# Tuning a nanobody against a Bacteroidota protein

The target is an N-terminal domain-containing protein from Bacteroidota.

Target sequence, possibly a single domain: MKKYDPERHRQRLSDLMAQSNKVAQLVKEGTFNTINEALIECIYKADGHNEFYSFNEWKKRGARVKKGSEAFCLWGQPIPRTVKRENGEEDEKDFFPMAYVFSNLQVVTEDTK

Starting nanobody, numbered sequentially rather than by an antibody scheme: QVQLVESGGGLVQAGGSLRLSCAASGYTSSIYQMGWYRQAPGKERELVAGINTFIDMTYYADSVKGRFTISRDNAKNTVYLQMNSLKPEDTAVYYCAAKSISRVGKLYWGQGTQVTVSS

The two are predicted to dock like this:
Amino acid sequence: MKKYDPERHRQRLSDLMAQSNKVAQLVKEGTFNTINEALIECIYKADGHNEFYSFNEWKKRGARVKKGSEAFCLWGQPIPRTVKRENGEEDEKDFFPMAYVFSNLQVVTEDTK
Amino acid sequence: QVQLVESGGGLVQAGGSLRLSCAASGYTSSIYQMGWYRQAPGKERELVAGINTFIDMTYYADSVKGRFTISRDNAKNTVYLQMNSLKPEDTAVYYCAAKSISRVGKLYWGQGTQVTVSS
């Protein structure tokens, strides 16, 4: 069981940002519709990892994530936030949290308990 | 379009070494993964090794870890497979493969090169 580690969390976010920057031009050009799509196709799909779903989505599909699996990071649904600028004015910006997905190699079907 | 040409296959005794090369030509700036697959008679084609060019990450099938090394020549769009400590079980046709943004989700394949390891 992995313990929460704030430094590991920051490192994962830093890696996600760096990987997103490497594929950003492909999204701007229209090759992919989203950064998440480009991350999956260009970086995460390798070595037999072909399908990626959240923990809950795997459960709906009749599968369970293996204990100790390391998730792949994507960008989550935007959350609107009110932020203050240095001049004191308020602005509304979307905040994009990390979302966690697991591959077909990190799951077992529930009929195998 | 991307074309792939393998070279370096041949006959070698068990315990020996070979180095395979795969040269890519055509629209090579669009390639984001390259790698090696192999197919023995009567078996499915299987991944041997690959490299992701976005993050310089390599990966290997369990059966070849520690014996095979994939590498890339940045200037020539060429990948290599150094195969050491070869076993008769490594006998197969070895295929170079690439993924390109020009045909997302589809692999480009070379013609294959035969590797035969005698006991």
């Amino acid at each position: 069981m992995k313990k929460y580690d704030p430094e590991r969390h920051r490192q994962r976010l830093s890696d996600l940002m760096a990987q997103s920057n490497k594929v950003a031009q492909l999204v701007k050009e229209g090759t992919f519709n989203t950064i998440n799509e480009a991350l999956i196709e260009c970086i995460y799909k390798a070595d037999g990892h072909n399908e990626f779903y959240s923990f809950n989505e795997w459960k709906k599909r009749g599968a369970r994530v293996k204990k100790g699996s390391e998730a792949f990071c994507l960008w989550g649904q935007p959350i609107p936030r009110t932020v203050k600028r240095e001049n004191g004015e308020e602005d509304e910006k979307d905040f994009f949290p990390m979302a966690y997905v697991f591959s077909n190699l990190q799951v077992v079907t529930e009929d195998t308990k | 379009q991307v074309q792939l040409v393998e070279s370096g296959g041949g006959l070698v005794q068990a315990g020996g070494s070979l180095r395979l090369s795969c040269a890519a030509s055509g629209y090579t700036s669009s390639i984001y993964q390259m790698g090696w697959y192999r197919q023995a008679p009567g078996k499915e084609r299987e991944l041997v090794a690959g490299i992701n060019t976005f993050i310089d990450m390599t990966y290997y099938a369990d059966s070849v870890k520690g014996r095979f090394t994939i590498s890339r020549d940045n200037a020539k769009n060429t990948v290599y497979l150094q195969m050491n400590s070869l076993k008769p079980e490594d006998t197969a046709v070895y295929y170079c493969a690439a993924k390109s943004i020009s045909r997302v989700g589809k692999l480009y394949w070379g013609q294959g090169t035969q590797v035969t390891v005698s006991s």

Every structure and change in binding described here is a computational prediction, not an experimental observation.

## 1. What does Y32K do?

The nanobody's Y32, in CDR1, hydrogen-bonds to target E41 and rests against E41 and C42. With lysine there, the variant ranks far worse than its parent, the starting design. It has no reliably modelled pose, perhaps because a flexible chain cannot replace the ring's packing surface.

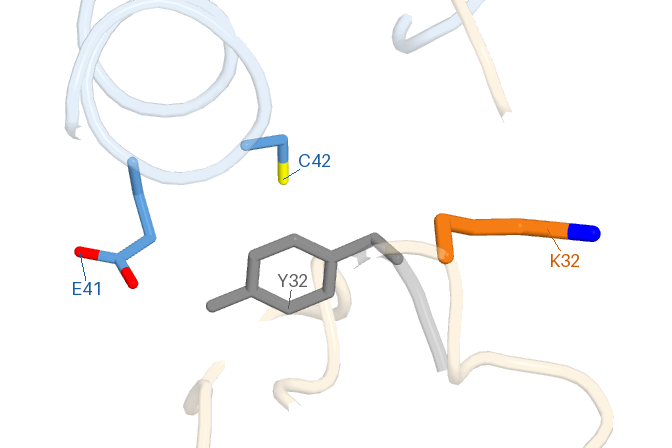
Y32K laid onto the parent's pose near target E41 and C42, with the old side chain gray, the new one orange and target residues blue. Dashes in these pictures mark polar contacts in a single prediction; the discussion ignores those that don't recur across predictions.

## 2. How does Y59D fare?

Binder Y59, in CDR2, lies against target A46 and D47. The mutation is predicted to be strongly deleterious. No convincing complex emerges, plausibly because aspartate removes the ring and brings a negative charge close to target D47.

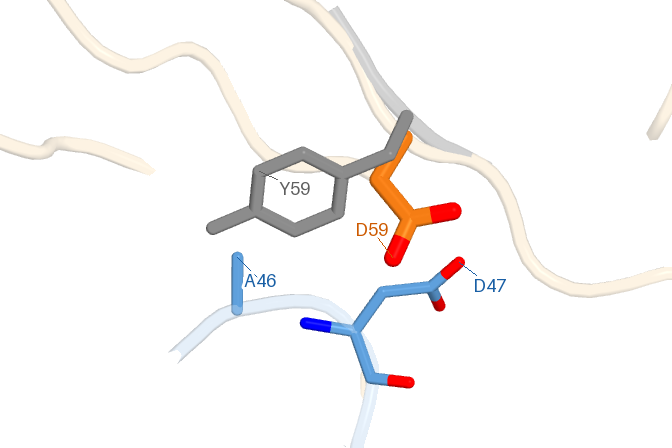
Y59D laid onto the parent's pose beside target A46 and D47.

## 3. What happens with I55R?

Binder I55, also in CDR2, contacts target K22 and I43. Arginine ranks far worse and leaves the binding mode uncertain. A positive side chain probably fits poorly beside a lysine and a hydrophobic residue.

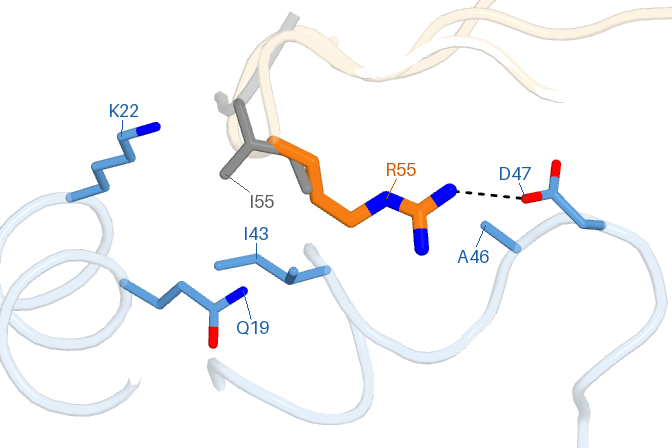
I55R with target Q19, K22, I43, A46 and D47.

## 4. Where does N52Y rank?

In CDR2, binder N52 hydrogen-bonds to the backbone of target C42. The variant ranks far worse, with no dependable pose. Tyrosine may be too large for a position so near the target's main chain.

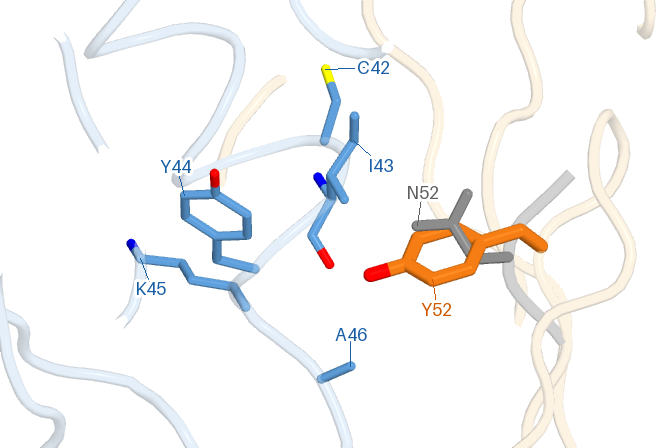
N52Y laid onto the parent's pose along target residues C42 to A46.

## 5. What comes of M57R/S102D?

Neither binder M57 in CDR2 nor S102 in CDR3 touches the target consistently. Together, the mutations are predicted to be beneficial, and this variant becomes the parent. The new residues make no steady contact either, so the contacts do not explain the gain.

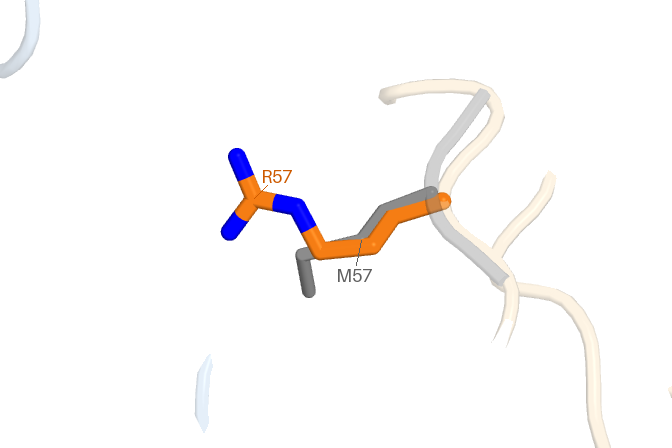
M57R, with no target residue close enough to draw.

## 6. How does N52T/V104Y compare?

Binder N52 bonds to the backbone of target C42, while V104 in CDR3 sits against target F32 and E41. The pair ranks far worse than the new parent and cannot be placed with confidence. A lost hydrogen bond, crowding by tyrosine, or both could be responsible.

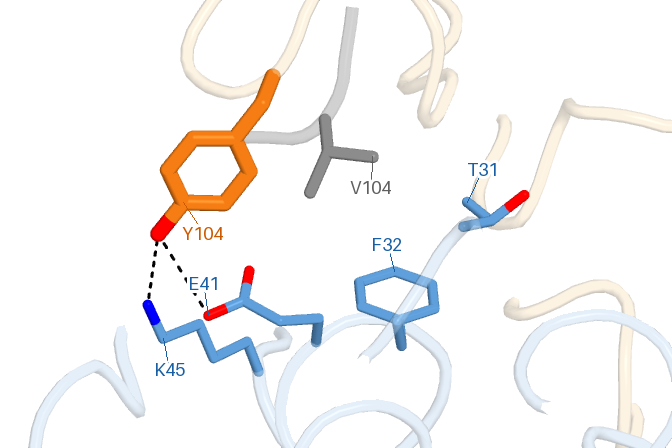
V104Y among target T31, F32, E41 and K45.

## 7. What is the effect of F54L?

Binder F54, in CDR2, packs against target K22, V23 and C42, and its backbone hydrogen-bonds to K22. Leucine ranks better and is carried forward. It only grazes those residues and loses the hydrogen bond, so the contacts offer no clear explanation. A smaller side chain might let the loop settle more comfortably.

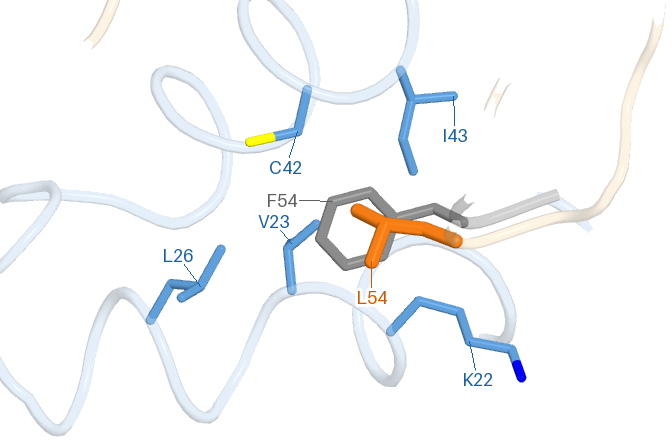
F54L facing target K22, V23, L26, C42 and I43.

## 8. What does R57E change?

In the current parent, binder R57 brushes target Q19 and I43. Reversing its charge is predicted to be deleterious, so arginine stays. Glutamate makes no lasting contact, and longer-range repulsion from acidic target residues such as D47 may contribute.

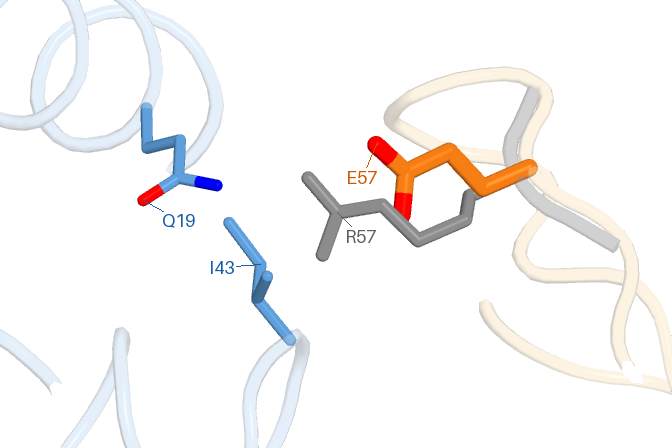
R57E near target Q19 and I43.

## 9. How does L54W/I55M turn out?

Binder L54 lightly touches target K22, V23 and C42, and its neighbor I55 leans on target I43. This variant ranks far worse. Its pose is unresolved, possibly because tryptophan is too bulky, although methionine's role cannot be separated out.

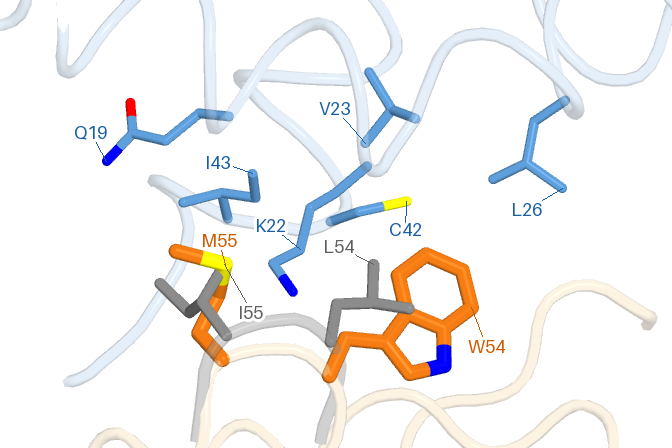
L54W/I55M with target Q19, K22, V23, L26, C42 and I43.

## 10. What about K99R?

Binder K99, in CDR3, hydrogen-bonds to the backbone of target K45. Arginine, which keeps the charge, is predicted to be strongly deleterious. It forms a salt bridge with target E41 instead. That attractive-looking pair may be a poor trade for the backbone bond, or may disturb other binder residues that use E41.

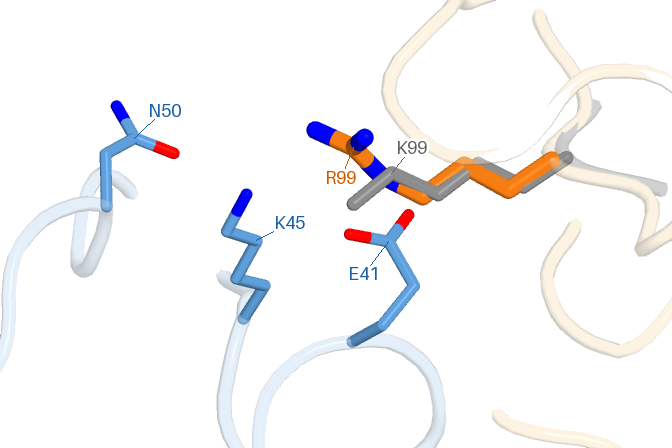
K99R with target E41, K45 and N50.

## 11. Where does Y59N/I101H land?

Binder Y59 covers target A46 and D47, and I101 in CDR3 contacts target L26. The variant ranks far worse. Yet N59 touches and hydrogen-bonds to target D47, and H101 reaches target L26 and T31. These additions may not repay the lost aromatic packing, though either mutation could carry the cost.

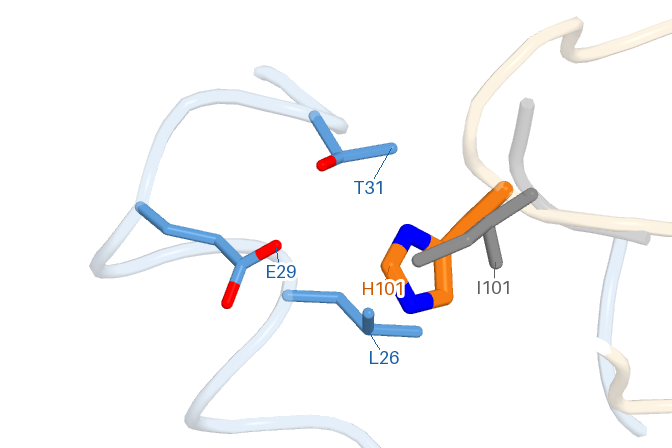
I101H beside target L26, E29 and T31.

## 12. How does Y32I perform?

Binder Y32 offers a hydrogen bond to target E41 and packing against E41 and C42. The prediction for isoleucine is strongly deleterious. Only the C42 contact survives, although binder K99 gains a bond to the backbone of target E41. As with lysine, losing tyrosine's combined ring and hydroxyl is the likely problem.

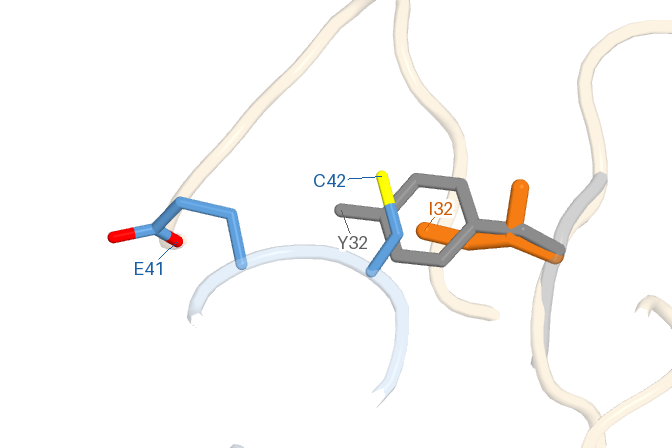
Y32I next to target E41 and C42.

## 13. What follows from L54F/D102N?

Binder L54 skims target K22, V23 and C42, while binder D102 has no steady partner on the target. The combination ranks far worse. The restored phenylalanine packs against target K22, V23, L26 and C42, and N102 stays out of steady contact. This agrees with the earlier preference for leucine, but removing the charge at 102 may add to the loss.

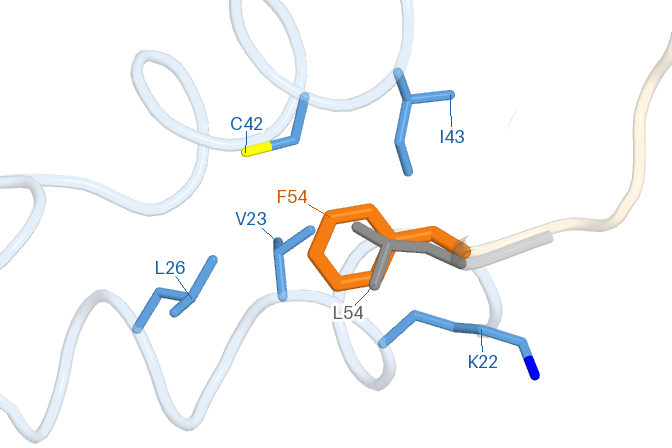
L54F with target K22, V23, L26, C42 and I43.

## 14. How does N52S rank?

The parent's N52 still bonds to the backbone of target C42. Serine is predicted to be about neutral, and the parent is retained. It loses that bond and only brushes target I43 and A46, suggesting that the bond is dispensable.

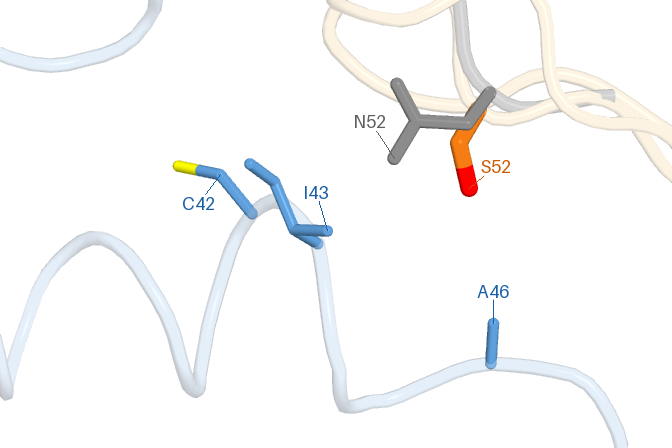
N52S near target C42, I43 and A46.

## 15. What does N52I/I101T do?

These mutations replace binder N52, bonded to the backbone of target C42, and binder I101, which rests on target L26. The variant ranks far better and becomes the parent. I52 packs against target I43 and A46, while T101 keeps target L26 and adds T31. Hydrophobic packing plausibly suits position 52 better than a polar group that must shed water, but neither mutation is tested alone.

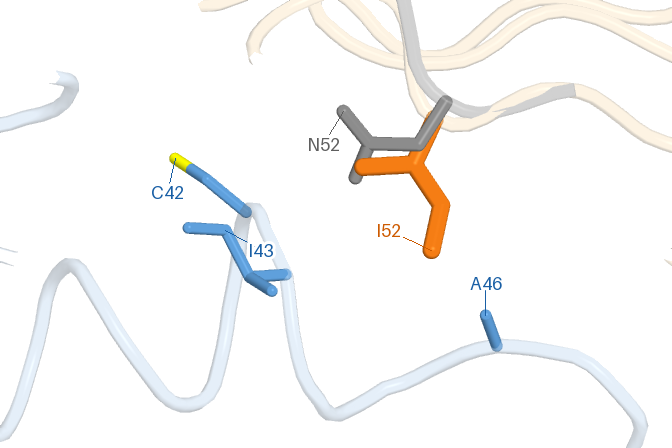
N52I with target C42, I43 and A46.

## 16. What happens with L54V/G105R?

Binder L54 grazes target K22, V23 and C42, and the backbone of G105 in CDR3 now hydrogen-bonds to target E41. The pair is predicted to be strongly deleterious. V54 contacts target I43 and binder T101 gains target F32, but R105 holds no steady contact and binder V104 loses target F32 and E41. Replacing glycine may reshape CDR3, though valine could also contribute.

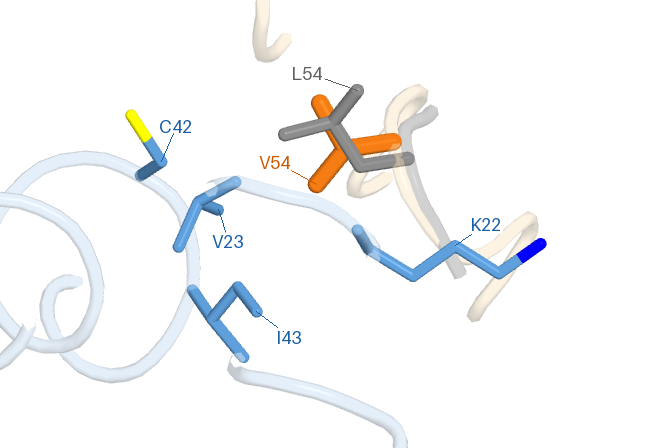
L54V among target K22, V23, C42 and I43.

## 17. How does L54A fare?

Alanine shortens binder L54, which makes only glancing contact with target K22, V23 and C42. The variant ranks far worse and has no trustworthy pose. Since phenylalanine also trails leucine, this position seems to favor an intermediate size.

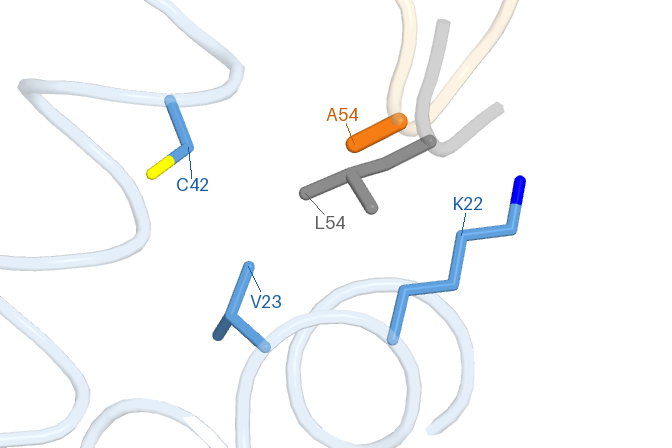
L54A beside target K22, V23 and C42.

## What does this target want from a binder?

The best design is variant 15, carrying N52I/F54L/M57R/I101T/S102D. It ranks far better than the start, and its interface is predicted with confidence.

Its sequence is: QVQLVESGGGLVQAGGSLRLSCAASGYTSSIYQMGWYRQAPGKERELVAGIITLIDRTYYADSVKGRFTISRDNAKNTVYLQMNSLKPEDTAVYYCAAKSTDRVGKLYWGQGTQVTVSS

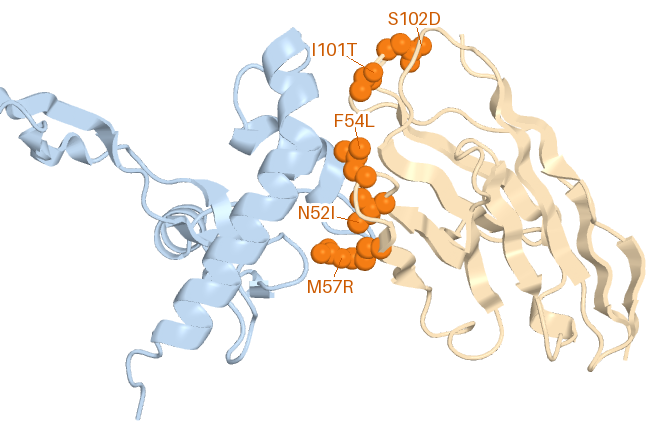
The final complex, with the target pale blue, the binder pale orange and side chains that differ from the start as orange spheres.

The predictions favor tyrosines at binder positions 32 and 59, the first against target E41 and C42, the second against target A46 and D47. Between them, target I43 suits isoleucines at binder 52 and 55. In CDR3, T101 meets target L26 and T31, and V104 meets target F32 and E41. The gain from I52 and T101 belongs to the pair.

Backbone hydrogen bonds complete the modelled interface. Binder Q33 reaches the main chain of target C42 and K45, binder K99 that of target K45, and binder G105 uses its own backbone to engage target E41. The predictions also favor leucine at binder 54 and the R57/D102 pair, despite their sparse contacts.

They argue against replacing either tyrosine, and against tyrosine at binder 52, alanine or aromatic rings at 54, arginine at 55 or 99, and glutamate at 57. An added contact or salt bridge does not by itself mean better predicted binding.